# Designing an antibody against a BON domain protein

The target, a BON domain-containing protein from a Planctomycetales bacterium: MPALLNPNAPLLLNEVVNDLLQTSQDLQVRQVHCQTSGSELVLRGCVASFDTKQLAQHIATAACGMRQISNEIVVLPG

The starting antibody Fv, numbered sequentially along each chain: VH: QVQLVQSGAEVKKPGASVKVSCKASGYTFTDHVIHWVRQAPGQGLEWMGWIDPKDGSTNYTQMFQGRVTMTRDTSISTAYMEVSRLRSDDTAVYYCARINFFQLEYDDLTVWGKGTTVTVSS VL: QSALTQPPSASGSPGQSVTISCTGTSSGGGRLVVVSWYQQHPGKAPKLMIYEDSKRASGVPDRFSGSKSGNTASLTVSGLQAEDEADYYCSSPGSLGGVVFGGGTKLTVL

Co-folded model of the target and the binder:
Amino acid sequence: MPALLNPNAPLLLNEVVNDLLQTSQDLQVRQVHCQTSGSELVLRGCVASFDTKQLAQHIATAACGMRQISNEIVVLPG
Amino acid sequence: QVQLVQSGAEVKKPGASVKVSCKASGYTFTDHVIHWVRQAPGQGLEWMGWIDPKDGSTNYTQMFQGRVTMTRDTSISTAYMEVSRLRSDDTAVYYCARINFFQLEYDDLTVWGKGTTVTVSS
Amino acid sequence: QSALTQPPSASGSPGQSVTISCTGTSSGGGRLVVVSWYQQHPGKAPKLMIYEDSKRASGVPDRFSGSKSGNTASLTVSGLQAEDEADYYCSSPGSLGGVVFGGGTKLTVL
Repeated sequence: MPALLNPNAPLLLNEVVNDLLQTSQDLQVRQVHCQTSGSELVLRGCVASFDTKQLAQHIATAACGMRQISNEIVVLPG
Repeated sequence: QVQLVQSGAEVKKPGASVKVSCKASGYTFTDHVIHWVRQAPGQGLEWMGWIDPKDGSTNYTQMFQGRVTMTRDTSISTAYMEVSRLRSDDTAVYYCARINFFQLEYDDLTVWGKGTTVTVSS
Repeated sequence: QSALTQPPSASGSPGQSVTISCTGTSSGGGRLVVVSWYQQHPGKAPKLMIYEDSKRASGVPDRFSGSKSGNTASLTVSGLQAEDEADYYCSSPGSLGGVVFGGGTKLTVL
């Protein structure tokens, strides 16, 4: 259990944002994933509407106020 | 240094509107959202919403949807918050703030304005 | 009701320790994923004390400490001093992309 061998691991922004996305009431937002890439916070996933894409971005923005969010979520309407 | 300087106190009658300004300095205005938070006398902090100065997009709490308008003027690094159809229970101190839950860069500090007292009375 | 529950008041005598809790609720926004704590004296703007659950803001004395376990965060003020008498608020990002504040705790130094 390698992860349990580091109980004092720092609080990571991408993990907090992923936790917020996973607690959303919107089921598609729960499938969005956040990664760090250099100095950017990158959102990826596939959703059915632009409104859902924007909700995911708002959730990330609220957590960090981060000016370097890259929203790479793909919208594939039904 | 990062500062948020708010406009002065306002006295309004019920039914009027109030527009509070928040001038930012010491950082690149478009790099951080501006939050608005109010506090009625003897009460807690109540988040109203935020504006992203880069594109003007907003996120309002449900209670204020339809009564609050947040705008900005990037040429003078100033955010605005307007509440319409004021009621006596809108009497409060209104704060602007940069709120960050993480400090990723030196200039990511959380900063509050000093507040603007809005009194609504007949 | 606030999505983050704090006791409305807390008290202690000078030199003692007091702990203020902050608990997320499923009815009010769910999981408490990251927490900041603010101190507010009467007539003043809130002052950031703790961010990232447990990091002290610049200039905050080490007698202020924060922790989080499960869905409950705690602010502990040790070595109480008269100037610690203030209102204290926890805050966390909300599930709809906003910011949530706890209802506040009035700390009285007896």

All structures and mutation effects here come from computer predictions rather than measurements.

## The two CDR3 loops

Problem: Does heavy-chain N100P, in CDR-H3, leave predicted binding better or worse than in the template, the best design so far?

Solution: Far worse. The asparagine grazes target C64 and G65, and with proline no reliable pose emerges. Proline restricts the backbone and lacks an amide hydrogen, so it may distort the loop.

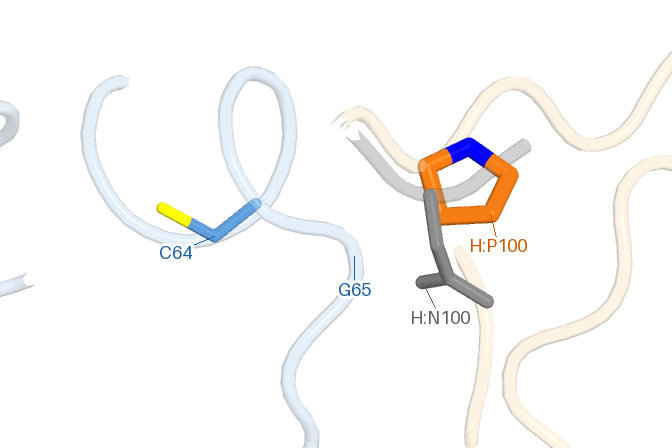
Heavy-chain N100P near target C64 and G65, with the old side chain gray, the new one orange and target residues blue. In every panel, a dashed line is a polar contact in that particular model; only those that persist from model to model count as bonds in the text.

Problem: Is heavy-chain L104I, in CDR-H3, a predicted gain, a loss or neutral for binding?

Solution: A loss. Leucine rests against target L13, whereas the isoleucine variant has no dependable pose. Both are hydrophobic, so branching closer to the backbone may be the difficulty.

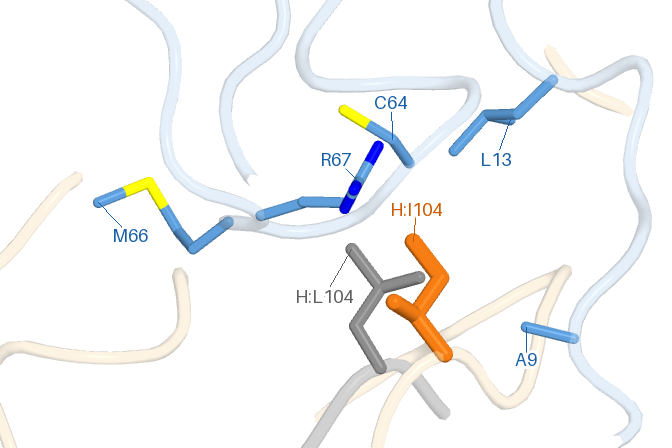
Heavy-chain L104I among target A9, L13, M66 and R67.

Problem: After light-chain S95M, in CDR-L3, is the antibody predicted to attach better?

Solution: No, far less well. Serine brushes target I59, and methionine leaves the pose uncertain. A long, nonpolar side chain may not fit here.

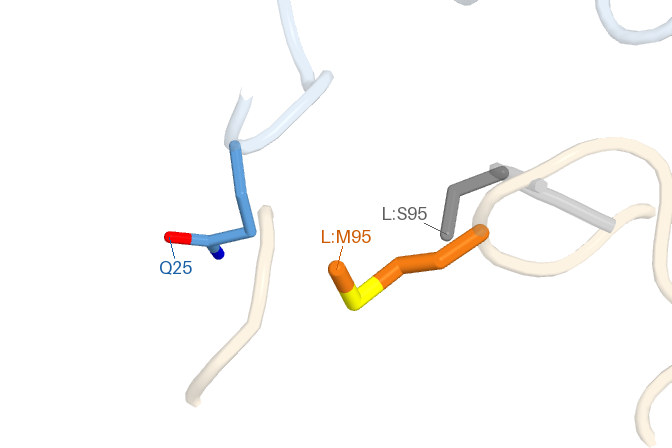
Light-chain S95M beside target Q25.

Problem: Claim: light-chain S95N improves predicted binding. Agree or disagree?

Solution: Agree, and it becomes the template. Where serine only brushed target I59, asparagine hydrogen-bonds to the backbone of target T23, which suggests a short polar group suits this spot. The pose also shifts. Heavy-chain F101 gains a backbone hydrogen bond with target A63, and heavy-chain Q103 reaches target L5, while heavy-chain F102 and L104 leave target L11 and L13, respectively.

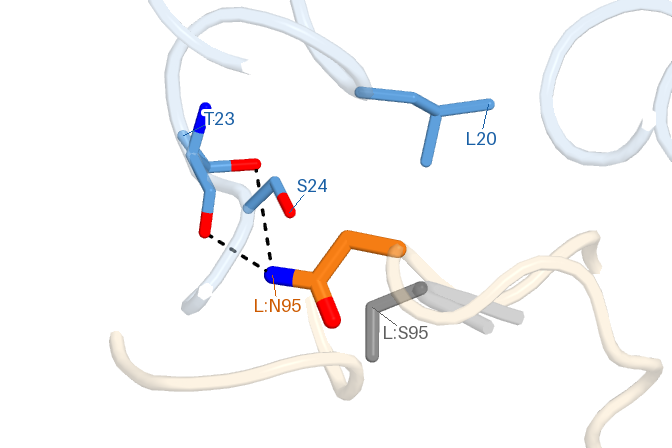
Light-chain S95N with target L20, T23 and S24.

Problem: Is heavy-chain N100R expected to increase affinity?

Solution: No, a large decrease is expected. The asparagine now skims target A63, C64 and G65, and arginine yields no trustworthy pose. It may be too long, or its charge may be unwelcome near target R67.

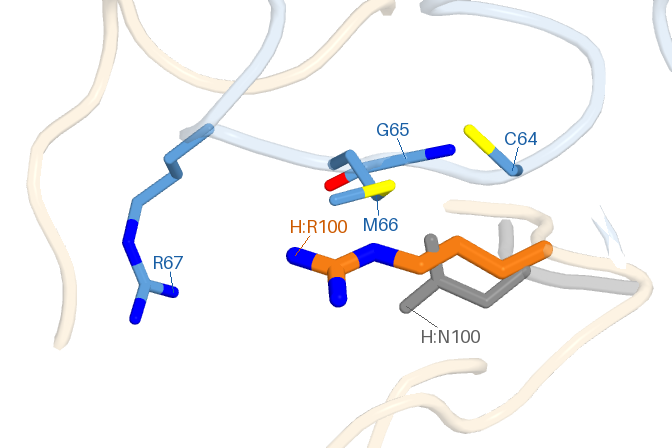
Heavy-chain N100R near target C64, G65, M66 and R67.

Problem: Is the heavy-chain N100I variant predicted to bind more or less avidly than the template?

Solution: Less avidly. Isoleucine still grazes target C64 and G65, but no longer A63. Heavy-chain L104 regains target L13, while heavy-chain Q103 loses target L5. With proline and arginine also faring worse, this position seems to prefer a compact, polar residue.

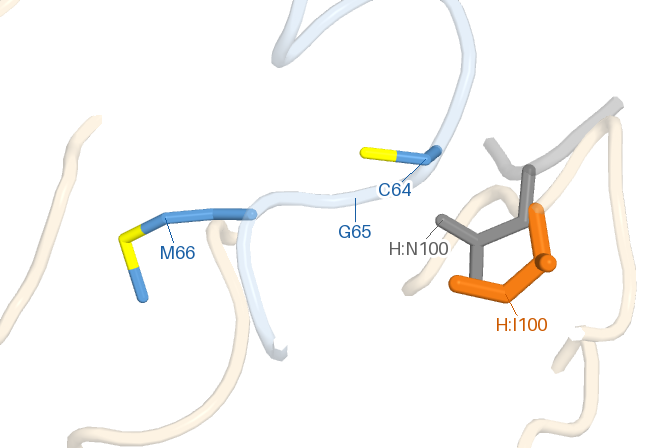
Heavy-chain N100I beside target C64, G65 and M66.

## CDR-H3 and the surrounding loops

Problem: Together, do heavy-chain D52T and S57Y in CDR-H2 and F102K in CDR-H3 make predicted binding better or worse?

Solution: Worse. Threonine, replacing an aspartate with no stable contact, meets target H58 and M66. Tyrosine also lies against H58, where serine only grazed target Q54. Lysine keeps phenylalanine's contacts with target L13 and V16, loses L12 and hydrogen-bonds to the L11 backbone. However, the pose shifts and heavy-chain F101 loses its hold on target A63. That loss, or a charge on a hydrophobic patch, may outweigh the additions, but no single mutation can be blamed.

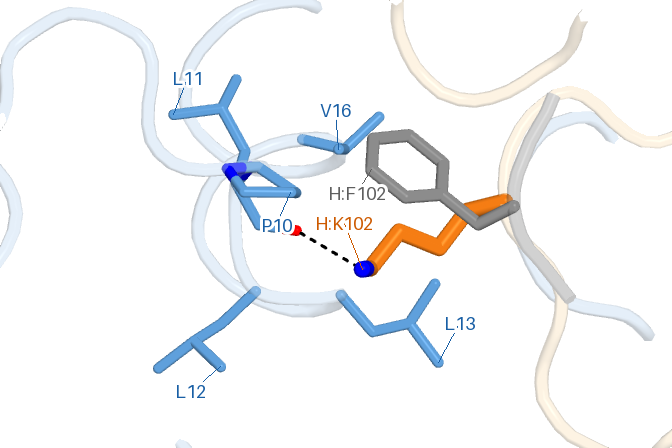
Heavy-chain F102K with target L11, L12, L13 and V16, the earlier binder superposed on the new pose.

Problem: How would you label heavy-chain D108E, in CDR-H3, for predicted binding: gain, loss or neutral?

Solution: Loss. Aspartate lightly touches target R67, while the longer glutamate has the same charge but no lasting contact. Some contacts form elsewhere, but light-chain E52 loses its hydrogen bond to target N6 and heavy-chain L104 leaves target A9, so the cost may be indirect.

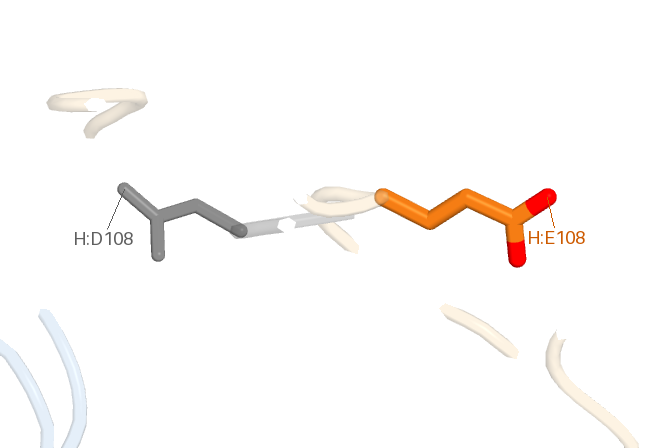
Heavy-chain D108E, the earlier binder superposed on the new pose, with no target residue close enough to draw.

Problem: With heavy-chain N100V and F101M plus light-chain G94M in CDR-L3, should the antibody attach better?

Solution: No, it is predicted to attach far less well, with no reliable pose. In the template, N100 skims target A63 to G65, F101 packs and hydrogen-bonds with target A63, and G94 brushes target L20. Earlier rounds make replacing N100 suspect, but the three effects cannot be separated.

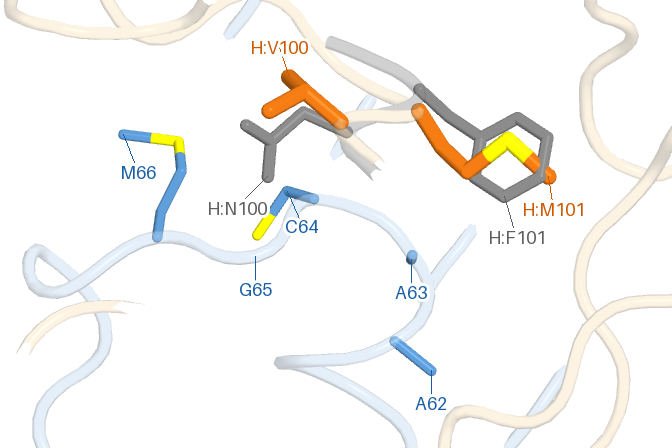
Heavy-chain N100V and F101M near target A62 to M66, the variant superposed on the earlier pose.

Problem: Claim: heavy-chain F101G alone gives a better predicted binder. Do you agree?

Solution: Disagree; it is modelled to bind far worse, and the pose becomes uncertain. Glycine could in principle keep the backbone hydrogen bond to target A63, but it removes the side chain that packs there and probably loosens the loop.

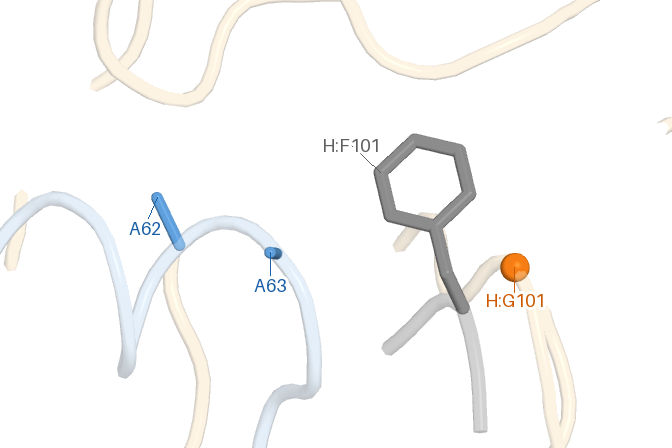
Heavy-chain F101G beside target A62 and A63.

Problem: Are heavy-chain H32D in CDR-H1, heavy-chain F102D and light-chain R31K in CDR-L1 together expected to raise affinity?

Solution: No, little change is expected, and the template stays. D32 grazes target G65 and M66, where histidine grazed G65 and R67. D102 keeps target L13 and gives up L12 and V16, but forms a salt bridge with target R67. K31 still touches target T23 but lacks arginine's salt bridge to target D19. The gains and losses may cancel.

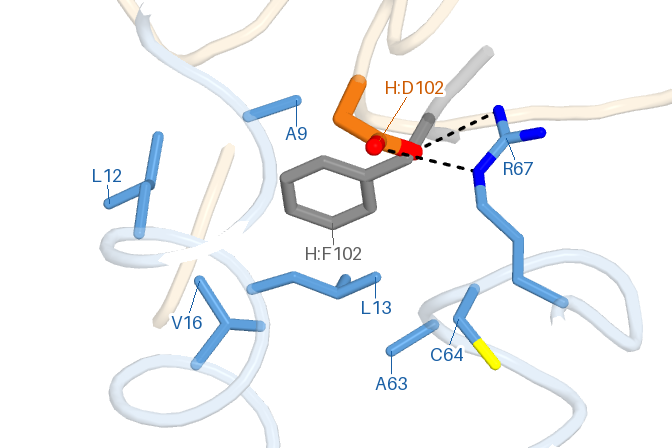
Heavy-chain F102D among target L12, L13, V16 and R67.

## Near the target's N-terminus

Problem: Is the heavy-chain Y106H variant, altered in CDR-H3, predicted to bind more or less avidly?

Solution: About equally, so the template is unchanged. Tyrosine only brushes target L5, and histidine makes no stable contact. Packing against target L11 and L13 grows elsewhere, perhaps offsetting lost contacts with target L5, N6 and A9.

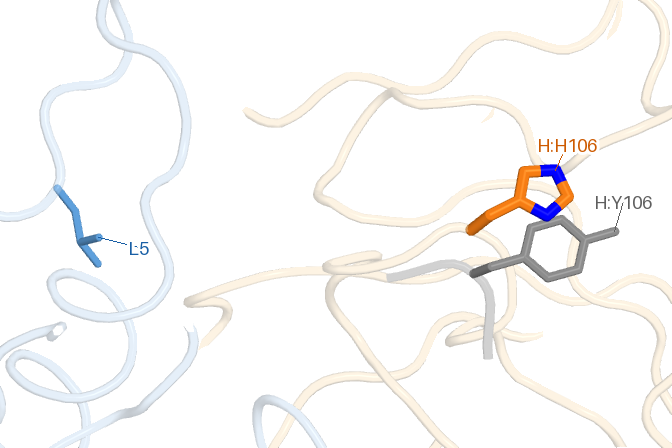
Heavy-chain Y106H near target L5.

Problem: Does light-chain E52Y, in CDR-L2, make predicted binding better or worse?

Solution: Worse. Glutamate hydrogen-bonds to target N6, and the tyrosine variant has no dependable pose. The previous round lost that bond at no net cost, so the ring's bulk or the missing charge may matter too.

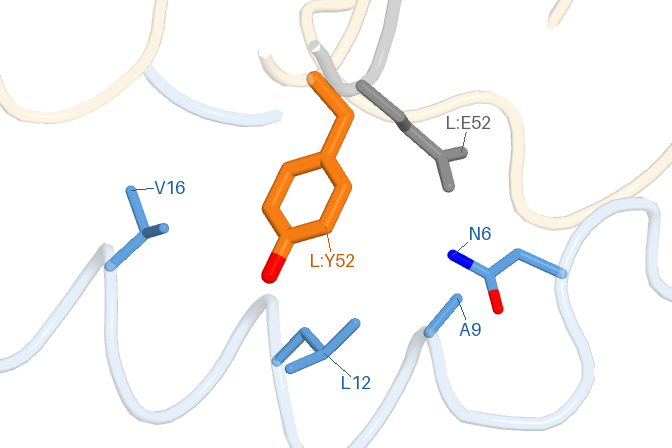
Light-chain E52Y with target N6, A9, L12 and V16.

Problem: Is heavy-chain Y106D a gain, a loss or neutral for predicted binding?

Solution: A large gain, making it the template. Aspartate gives up tyrosine's light touch on target L5 and forms no lasting contact. Heavy-chain E105 even loses a salt bridge to target R67, and heavy-chain F101 its hydrogen bond to target A63. The contacts do not explain this result. Since histidine was neutral, aspartate's charge or small size may help the loop indirectly.

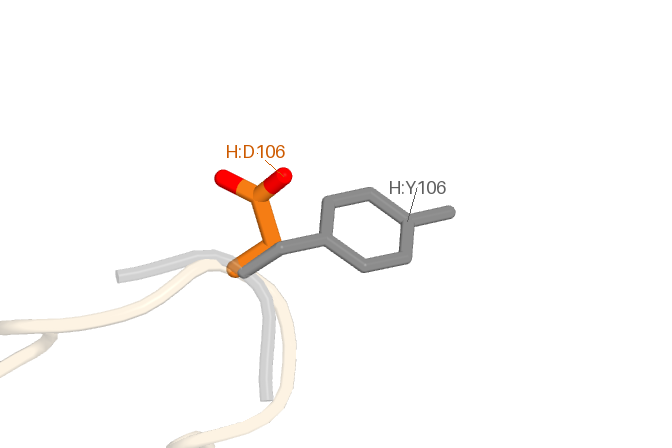
Heavy-chain Y106D, the earlier binder superposed on the new pose, with no target residue near enough to show.

## CDR-L3 and the target's helices

Problem: After heavy-chain Q103R in CDR-H3 and light-chain G94T and G98K in CDR-L3, is attachment predicted to improve?

Solution: Yes, and all three enter the template. Neither glutamine nor arginine at 103 holds a steady contact. Threonine keeps glycine's brush with target L20 and adds I59, while lysine grazes target A62 as glycine did. Elsewhere, heavy-chain N59 gains a hydrogen bond to target H58, and heavy-chain F102 and light-chain V34 settle against target L11. Replacing glycines may steady CDR-L3, but no mutation can take individual credit.

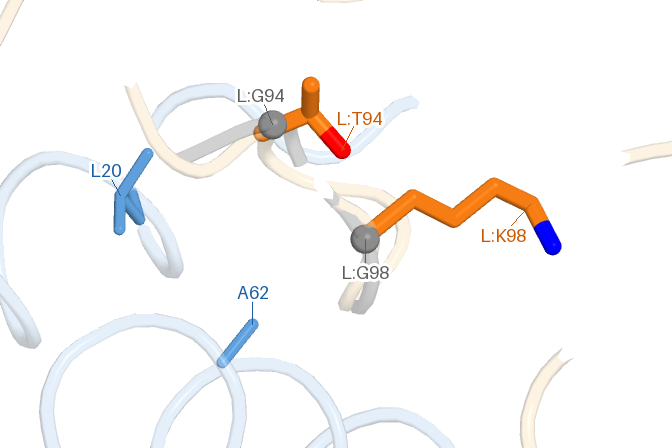
Light-chain G94T and G98K beside target L20 and A62.

Problem: Claim: light-chain P93V, in CDR-L3, strengthens predicted binding. Agree or disagree?

Solution: Disagree; it is predicted to bind worse. Valine keeps proline's packing against target L20 and A62 but misses A63, and heavy-chain N59 loses its bond to target H58. Proline's ring probably both fills this hydrophobic spot and shapes the loop.

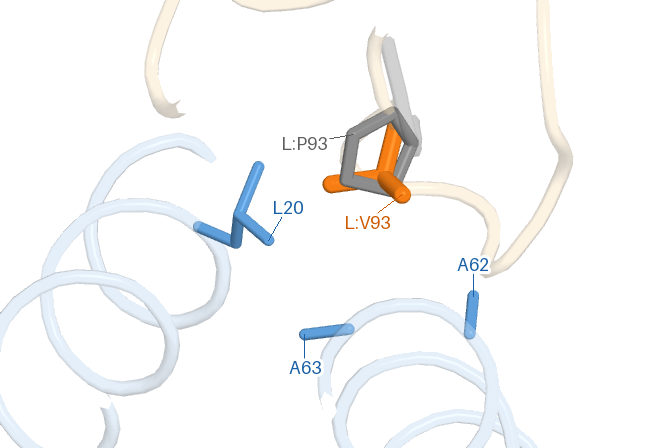
Light-chain P93V with target L20, A62 and A63.

## What the target wants

The best design carries heavy-chain Q103R and Y106D with light-chain G94T, S95N and G98K, and is predicted to bind far better than the start: VH: QVQLVQSGAEVKKPGASVKVSCKASGYTFTDHVIHWVRQAPGQGLEWMGWIDPKDGSTNYTQMFQGRVTMTRDTSISTAYMEVSRLRSDDTAVYYCARINFFRLEDDDLTVWGKGTTVTVSS VL: QSALTQPPSASGSPGQSVTISCTGTSSGGGRLVVVSWYQQHPGKAPKLMIYEDSKRASGVPDRFSGSKSGNTASLTVSGLQAEDEADYYCSSPTNLGKVVFGGGTKLTVL

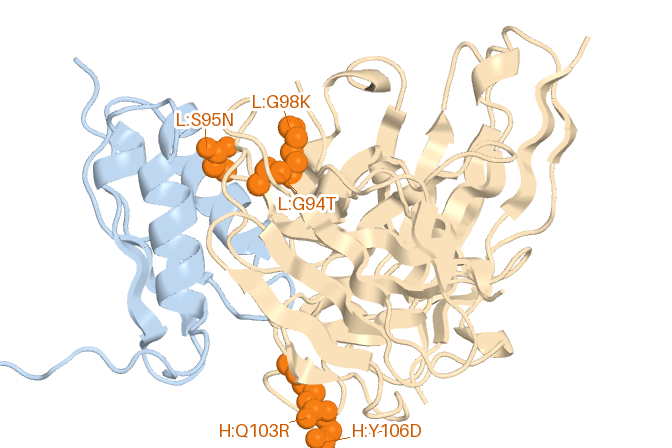
The final complex, target pale blue and binder pale orange, with side chains that differ from the start as orange spheres.

The predictions favor hydrophobic cover for the target's nonpolar surface. Heavy-chain F102 lies against target L11, L12, L13 and V16, light-chain V33 and V34 span target L11, V16 and L20, and light-chain P93 meets target L20, A62 and A63. Heavy-chain W50 covers target H58 and T61, and heavy-chain L104 rests on target M66 and R67.

Polar partners complete the modelled interface: light-chain N95 with target T23, light-chain R31 with target D19, and heavy-chain N59 with target H58. On the heavy chain, the predictions also favor asparagine at 100, phenylalanine over glycine at 101, and aspartate over tyrosine or histidine at 106, despite its lack of direct contact.

They disfavor proline, arginine or isoleucine at heavy-chain 100, methionine at light-chain 95, tyrosine at light-chain 52 and valine at light-chain 93. Even conservative swaps such as heavy-chain L104I and D108E weaken predicted binding, so shape appears to matter as well as chemical class.